Side-chain substitutions in an antibody Fv modelled against Pcc1

A helical arginine, a charged residue flanked by phenylalanines and aliphatic side chains, marked the site studied on the archaeal transcription factor Pcc1. The binder was an antibody Fv. All structures and binding outcomes described here came from computational prediction, and none was measured.

Target sequence: MGLSSEKEKLGIEFTFKLSLPSKRHAEIVYKAIKPETLTPPSYRSRASISMENTTITLKITATDFTSLRAAVNSFLKLLKVSKELIDNLKR

Starting Fv: VH: EVQLVESGGGLVQPGGSLRLSCAASGFTYTRNLDHWVRQAPGKGLEWLGEIDLYNGNTDYADSVKGRFTISADTSKNTAYLQMNSLRAEDTAVYYCARPRYGEIWAGFSYWGQGTLVTVSS VL: DIQMTQSPSSLSASVGDRVTITCRASQDIFSFLAWYQQKPGKAPKLLIYSASSLQSGVPSRFSGSGSGTDFTLTISSLQPEDFATYYCQQVLDLPLTFGQGTKVEIK

The predicted pose of the binder on its target:
């Protein structure tokens, strides 16, 4: 078992946490993003999302930093859109 | 101990070319990013581009796209900035910089000392 | 592109003063912001990453705060070695961009 093989299997991981004003807001964001975690942007990245109370946790793994940045940026774009929709509902 | 050392700066005429080197030690080169940043005399910092040392993918600022090329030779632990079609406004100190391994959103923890490029007749 | 605007461009202060420098992003960058210190003739030095996390070896008088678009670097009690130029940088999206810098001078 080689070091290169083990590192590639484990990948590079990024964790992002976002706290929202309420459980309702967290559920809306979670449901908007969850489907996208099932179809990652490339074969070199994987994503998962979880929710605890008002906090969303997004975990992304990738084989290299370019792929990691691309995947993270894609999900952060979705987060921005989701937050904007929630803010508009407050009206 | 992690260290970055730039070299290759000097005086060059407008329209000329120059290749800068960034020698690295104390890094693992299998997965990291190398960035280039410049600073014109008396001015602020400008990001120029990056290379993913694992797969060779690059990205560039618009100001240098098409004229500058970033590359790496992992066997020599060295990244390069090839600068072509140089202009007076390219006169600056050029730095290479890197984040800590795995912390690409934590800014640049490692910087070289910089190398001066002067573009003048 | 994400533009970063620092304020003020320069300031004069005395040893012991509390110094505050601000940085505004043109769009939401969450907490993907770094602060650097640069002394004349030297490379920049990372002070703060992730908006508020102190880099190893940086004195505790330095602190960062903010998220979204508005960020602050604070030096709680200015020391002689803190006279330098300070830069913010967004590290969220390419091209990575720096603020214009804030020069802190001794009064």
């Amino acid at each position: 078992m080689g070091l290169s093989s083990e590192k590639e299997k484990l990948g590079i991981e990024f964790t992002f946490k976002l706290s929202l004003p309420s459980k309702r807001h967290a559920e809306i964001v979670y449901k908007a993003i969850k489907p996208e975690t099932l179809t990652p942007p490339s074969y070199r990245s994987r994503a998962s999302i979880s929710m605890e109370n008002t906090t969303i946790t997004l975990k992304i793994t990738a084989t290299d930093f370019t792929s990691l940045r691309a995947a993270v940026n894609s999900f952060l774009k979705l987060l921005k859109v989701s937050k904007e929709l929630i803010d508009n509902l407050k009206r | 101990e992690v260290q970055l050392v730039e070299s290759g700066g000097g005086l060059v005429q407008p329209g000329g070319s120059l290749r800068l080197s960034c020698a690295a030690s104390g890094f693992t080169y299998t997965r990291n990013l190398d960035h280039w940043v410049r600073q014109a005399p008396g001015k602020g910092l400008e990001w120029l581009g990056e290379i993913d040392l694992y797969n060779g993918n690059t990205d560039y600022a618009d100001s240098v796209k098409g004229r500058f090329t970033i590359s790496a030779d992992t066997s020599k632990n060295t990244a390069y900035l090839q600068m072509n079609s140089l202009r007076a406004e390219d006169t600056a100190v050029y730095y290479c910089a890197r984040p800590r391994y795995g912390e690409i959103w934590a800014g640049f923890s490692y910087w070289g000392q910089g190398t001066l490029v002067t573009v003048s007749s | 592109d994400i533009q970063m605007t620092q304020s003020p461009s320069s300031l004069s202060a005395s040893v012991g003063d509390r110094v505050t420098i601000t940085c505004r992003a043109s769009q939401d960058i969450f907490s993907f912001l770094a602060w650097y210190q640069q002394k004349p003739g030297k490379a920049p030095k990372l002070l703060i990453y992730s908006a508020s996390s102190l880099q190893s070896g940086v004195p505790s008088r330095f602190s960062g705060s903010g998220s979204g678009t508005d960020f602050t670097l604070t030096i709680s009690s200015l020391q002689p070695e803190d006279f330098a130029t300070y830069y913010c940088q967004q590290v969220l999206d390419l091209p990575l961009t720096f603020g214009q810098g804030t020069k802190v001078e001794i009064k």

Numbering was sequential along each chain. Antibody residues are marked VH or VL, and unmarked residues belong to the target. That arginine, Arg69, lay in a helical stretch running from Phe65 to Lys80, beside strand residues Ile12, Phe14 and Phe16. Each variant was made from, and compared with, the best design so far, called the template.

1. VH D52G and VH Y101F replaced a CDR-H2 aspartate that hydrogen-bonded to Thr66 and a CDR-H3 tyrosine that lay against Phe65. Predicted binding was much weaker. The complex could not be placed reliably, perhaps because glycine had no side chain to hold Thr66.

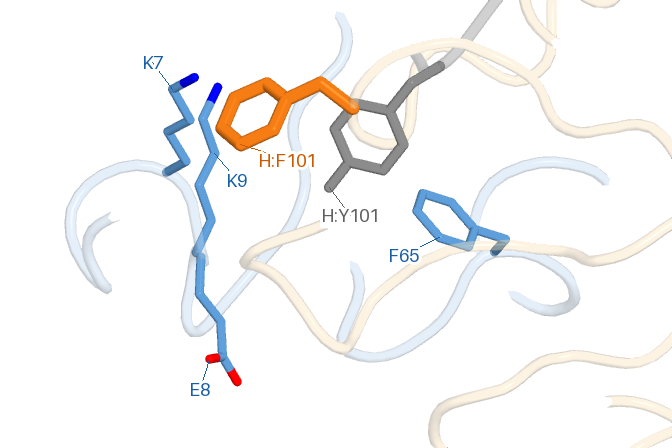
VH Y101F near target Glu8, Lys9 and Phe65, with the old side chain gray, the new one orange and target residues blue. Dashes in these pictures mark polar contacts in a single prediction; the text goes by what most predictions agree on, which may be fewer bonds.

2. VH H35D, N55R and Y101S altered residues that respectively grazed Arg69, hydrogen-bonded to Asp64 and met Phe65. Predicted binding was essentially unchanged, and the template stayed. VH Asp35 and Ser101 made no lasting contact, suggesting that the old side chains were dispensable. VH Arg55 rested on Asp64 but approached Arg44, so attraction and repulsion may have cancelled.

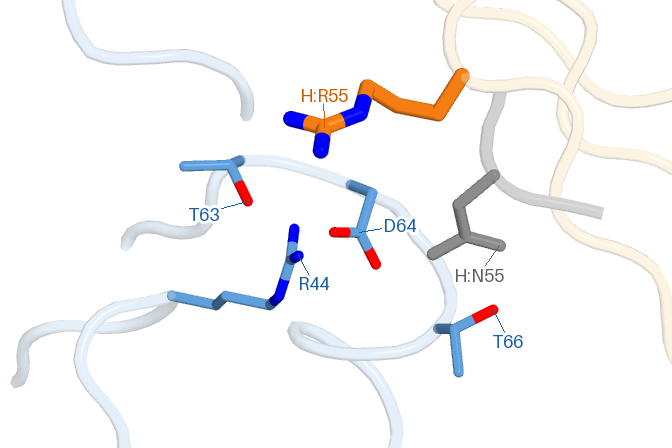
VH N55R with target Arg44, Asp64 and Thr66.

3. VL Q27H changed a glutamine that brushed Lys80, and VL L94E a CDR-L3 leucine that lay along Arg69. The variant ranked lower, with no dependable pose. Although glutamate can pair with arginine, this position may have needed nonpolar contact with the arginine's stem.

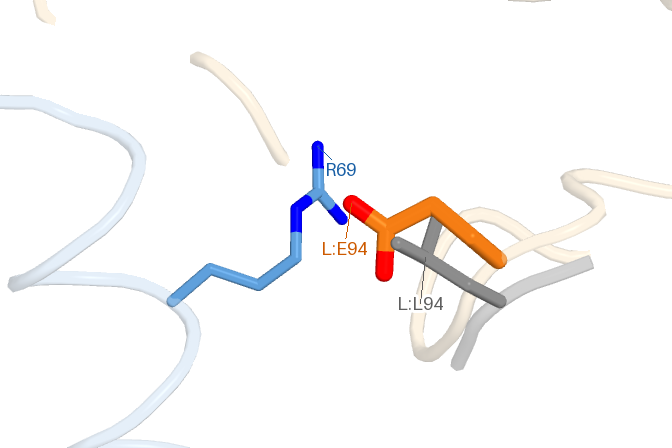
VL L94E beside target Arg69.

4. VH R31K and L33A were combined with VL D28E. In CDR-H1, VH Arg31 had touched Ile12 and bonded to the Thr63 backbone, while VH Leu33 met Phe65; the VL Asp28 backbone had bonded to Lys80. Predicted binding was reduced and the pose uncertain. Alanine plausibly left a gap beside Phe65.

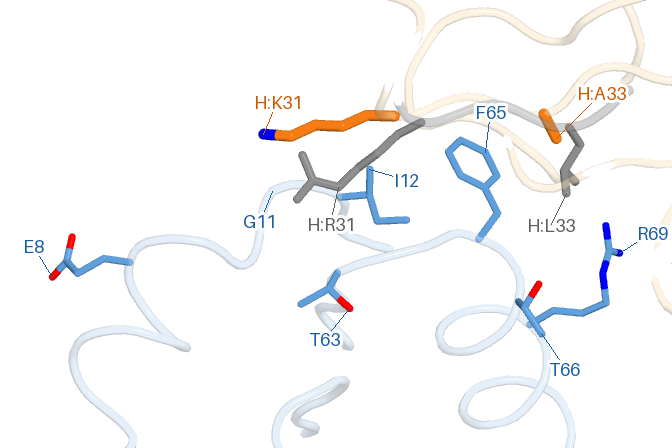
VH R31K and L33A near target Ile12, Thr63 and Phe65.

5. VH L33N, VH E50P and VL D28N affected the Phe65 packing, a salt bridge to Arg69 and the Lys80 contact, respectively. This was a far poorer predicted binder, lacking a reliable pose. Proline could not balance Arg69's charge and might have distorted its own strand, while asparagine probably suited Phe65 less than leucine.

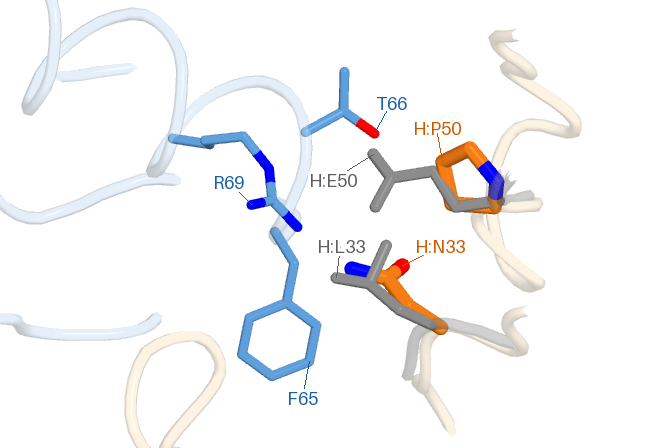
VH L33N and E50P laid onto the template pose, with target Phe65 and Arg69.

6. VH E50N, VH Y101H and VL D93E replaced partners of Arg69, Phe65 and Asn73, the last held by a hydrogen bond. The variant ranked far lower, and its placement was unresolved. Removal of the negative charge facing Arg69 was again a likely cause.

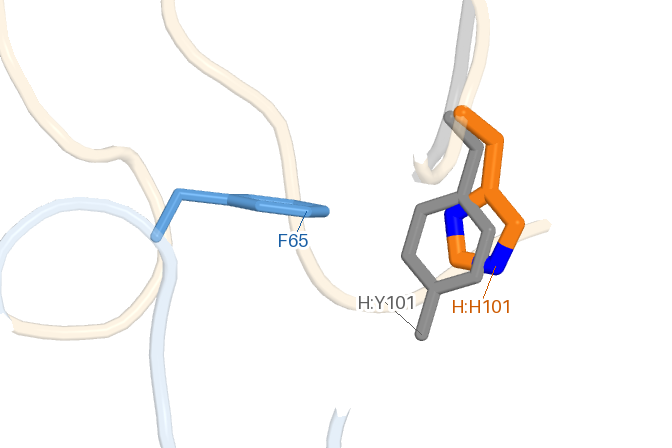
VH Y101H laid onto the template pose beside target Phe65.

7. VH R31V, Y101W and I104Q changed the arginine reaching Ile12 and Thr63, and the CDR-H3 residues against Phe65. Predicted binding fell sharply, leaving no trustworthy pose. A bulkier ring and a polar glutamine may have fitted poorly around Phe65.

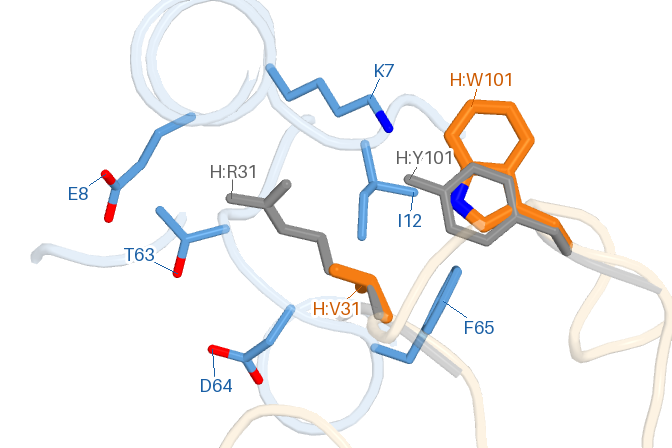
VH Y101W and R31V laid onto the template pose, with target Ile12, Thr63 and Phe65.

8. VH N32D, VH W105F and VL F30W came together. VH Asn32 had skimmed Phe65; VH Trp105 had covered Phe14, Leu68, Arg69 and Val72; and VL Phe30, in CDR-L1, had met Phe16, Leu76, Leu79 and Lys80. Predicted binding was much stronger, and this variant became the template. VH Asp32 remained peripheral, VL Trp30 kept its predecessor's partners, and VH Phe105 gave up Leu68, which VH Ile104 now reached. VL Asp28 gained a salt bridge to Lys80, whereas VH Arg31 lost its Thr63 bond and VH Tyr101 its Phe65 packing. The resized rings may have seated the Fv better, though no substitution could be credited alone.

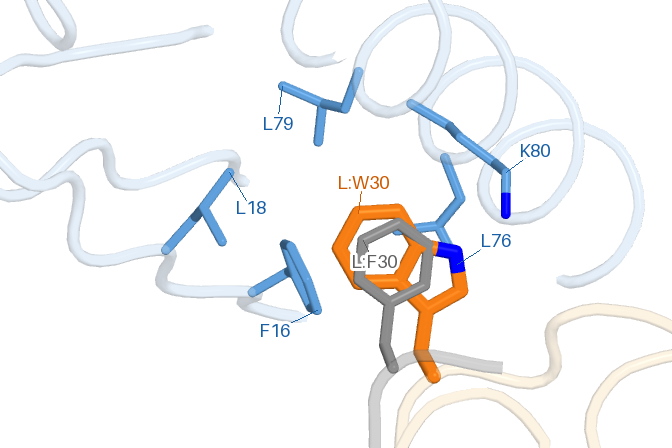
VL F30W among target Phe16, Leu18, Leu76, Leu79 and Lys80.

9. VH D32T altered a marginal neighbor of Phe65, and VH I104V shortened a side chain spanning Phe65, Leu68 and Arg69. The variant ranked lower. VH Thr32 stayed marginal, but VH Val104 no longer packed against Arg69, and backbone hydrogen bonds from VL Val91 and Leu92 to that arginine disappeared. Isoleucine's extra carbon may have helped position it.

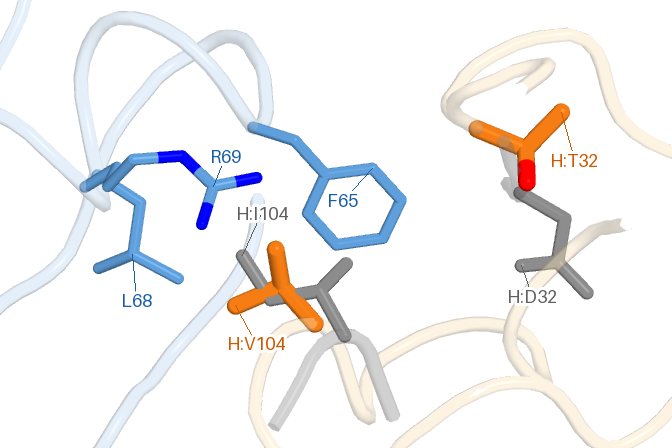
VH I104V and D32T with target Phe65, Leu68 and Arg69.

10. VH D52S, VL D28E and VL L96W replaced residues that respectively lay against Phe65, paired with Lys80 and grazed Arg69. Predicted binding was weaker. VH Ser52 only brushed Thr66, VL Glu28 touched Lys80 without a salt bridge, and VL Trp96 added little. The VL backbone bonds to Arg69 also vanished, so lost polar anchoring probably contributed.

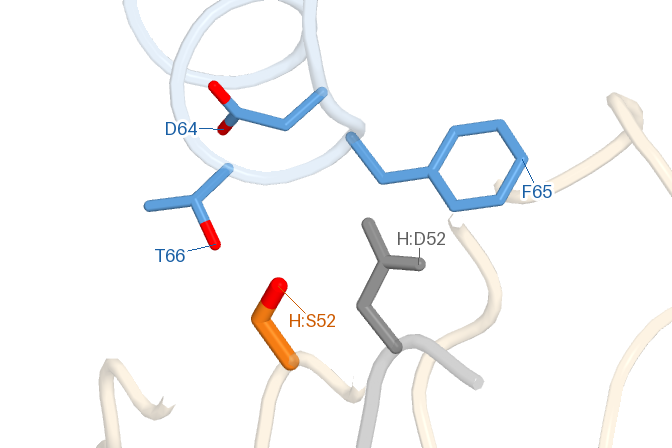
VH D52S near target Asp64, Phe65 and Thr66.

11. VH D32S and L33R, both beside Phe65, accompanied VL L92K, where leucine had touched Asn73 and bonded through its backbone to Arg69 and Asn73. Predicted binding was greatly reduced, and no convincing pose emerged. New positive charges near Phe65 and Arg69 were probably hard to accommodate.

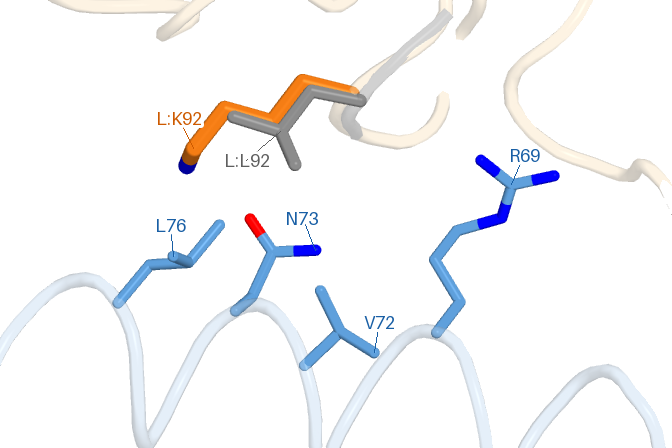
VL L92K laid onto the template pose, with target Arg69, Asn73 and Leu76.

12. VL W30V removed the ring covering Phe16, Leu76, Leu79 and Lys80, while VL L92E replaced the leucine beside Asn73. The result was a much poorer predicted binder of uncertain orientation. Valine was probably too small for that patch, and charge of either sign may have been unwelcome at VL position 92.

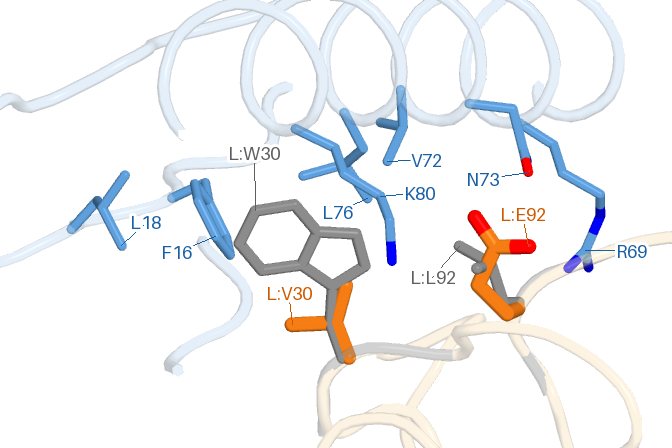
VL W30V and L92E laid onto the template pose, with target Phe16, Asn73, Leu76 and Lys80.

13. VH R31T, N55Y and I104W changed a loose neighbor of Ile12 and Thr63, a partner of Asp64, and the isoleucine between Phe65 and Arg69. The variant ranked far lower and could not be positioned reliably. Tryptophan may have overfilled the isoleucine's space.

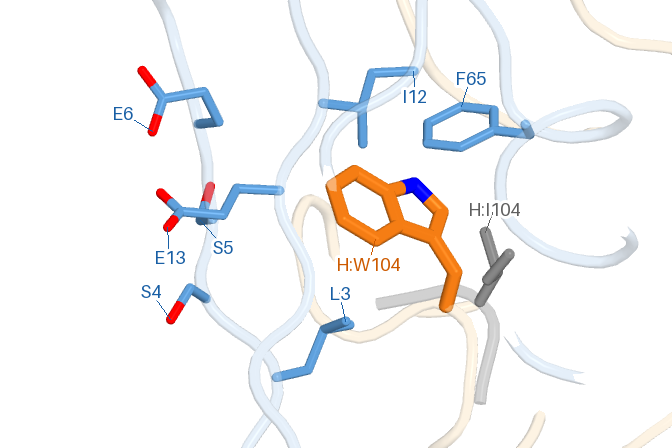
VH I104W laid onto the template pose, with target Ile12, Glu13 and Phe65.

14. VH D32R, N57H and D59T involved residues that skimmed Phe65, skimmed Thr66 and had no stable partner, respectively. Predicted binding was about the same, so the template was retained. The replacements were equally peripheral, which probably explained why even a charge reversal was tolerated.

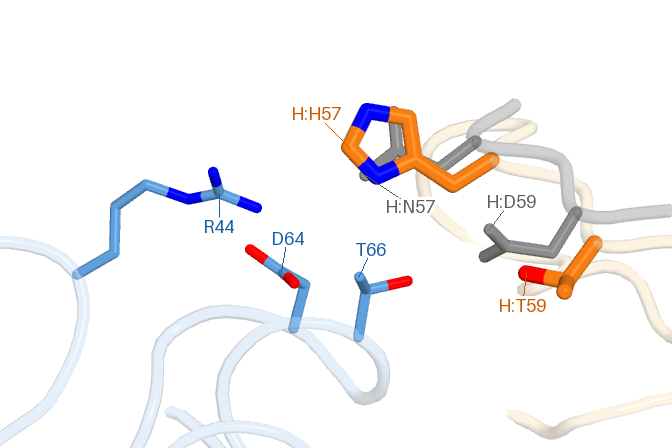
VH N57H and D59T near target Arg44, Asp64 and Thr66.

15. VH R31L and VL L96I changed light contacts near Ile12 and Arg69, and VH F105Y added a hydroxyl to the ring against Phe14, Arg69 and Val72. Predicted binding was much weaker. VH Leu31 settled on Ile12, but the pose shifted: VH Tyr105 and VL Ile96 left Arg69, and the VL backbone bonds to Arg69 and the Lys80 salt bridge broke. The hydroxyl may have been difficult to bury.

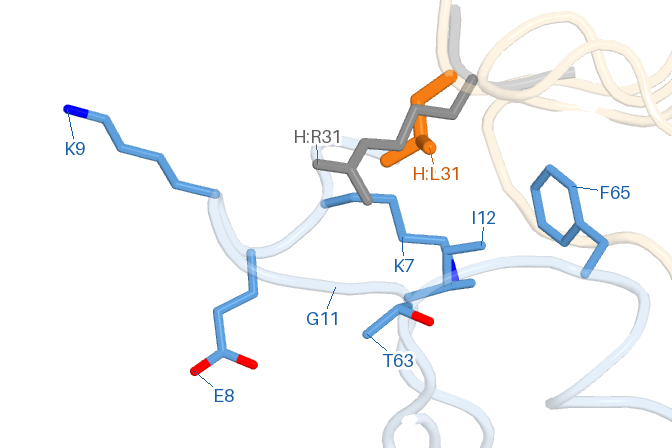
VH R31L with target Glu8, Ile12, Thr63 and Phe65.

16. VH R31Y, VH D59P and VL L94I replaced the loosely held arginine, a noncontacting aspartate and the leucine along Arg69. The variant ranked much lower, without a credible pose. The contacts offered no clear explanation, although proline or the branching of isoleucine could have strained the backbone.

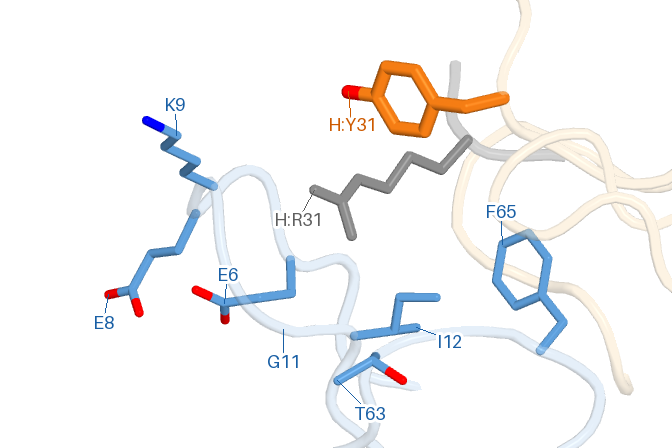
VH R31Y laid onto the template pose, with target Glu8, Ile12 and Phe65.

17. VH N57K replaced an asparagine that grazed Thr66, and VL D93Y an aspartate resting on Asn73. Predicted binding was improved, and both substitutions were kept. VH Lys57 packed against Thr66 and VL Tyr93 against Asn73, which VL Leu92 no longer packed on. VH Tyr54 also gained Ile12 and Phe65, and VH Tyr101 regained Phe65. The larger side chains may together have closed the rim of the interface.

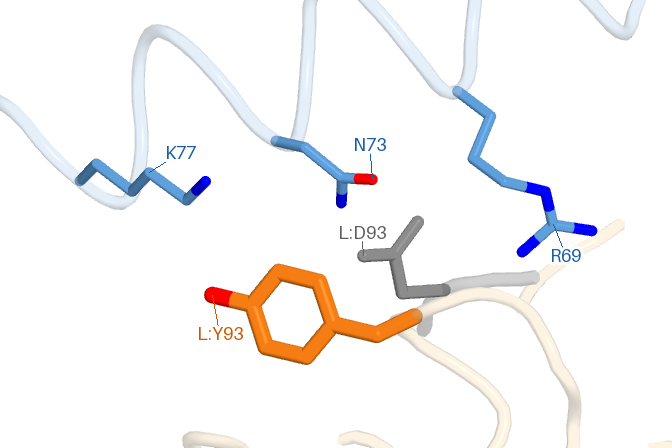
VL D93Y with target Arg69, Asn73 and Lys77.

Variant 17 was the best design overall and a far better predicted binder than the starting Fv, with a confidently modelled interface. It carried VH N32D, N57K and W105F with VL F30W and D93Y.

Final Fv: VH: EVQLVESGGGLVQPGGSLRLSCAASGFTYTRDLDHWVRQAPGKGLEWLGEIDLYNGKTDYADSVKGRFTISADTSKNTAYLQMNSLRAEDTAVYYCARPRYGEIFAGFSYWGQGTLVTVSS VL: DIQMTQSPSSLSASVGDRVTITCRASQDIWSFLAWYQQKPGKAPKLLIYSASSLQSGVPSRFSGSGSGTDFTLTISSLQPEDFATYYCQQVLYLPLTFGQGTKVEIK

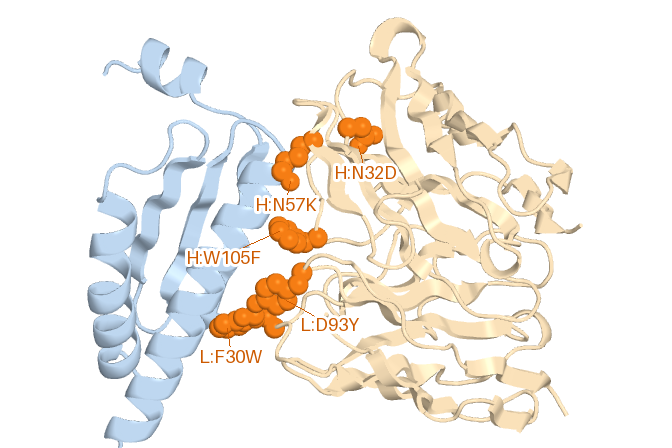
The final complex, with the target pale blue, the binder pale orange and side chains differing from the start as orange spheres.

Because substitutions were always combined, preferences at single positions remained inferences. The predictions favored enclosing Arg69 with an acid at VH 50, backbone hydrogen bonds from VL 91 and 92, and nonpolar side chains: isoleucine at VH 104, phenylalanine at VH 105 and leucine at VL 94. The hydrophobic surface from Phe14 and Phe16 to Leu76 and Leu79 was best covered by tryptophan at VL 30 and phenylalanine at VL 32, while Phe65 suited leucine at VH 33. Aspartates at VH 52 and VL 28 anchored Thr66 and Lys80, and lysine at VH 57 with tyrosine at VL 93 added packing on Thr66 and Asn73.

The predictions disfavored removing the acid facing Arg69, shrinking VL 30, resizing VH 104, or placing charge at VH 33, VL 92 or VL 94. Every variant that replaced VH Arg31 also ranked lower, although its contacts did not reveal why. Peripheral positions such as VH 32 appeared the safest to vary.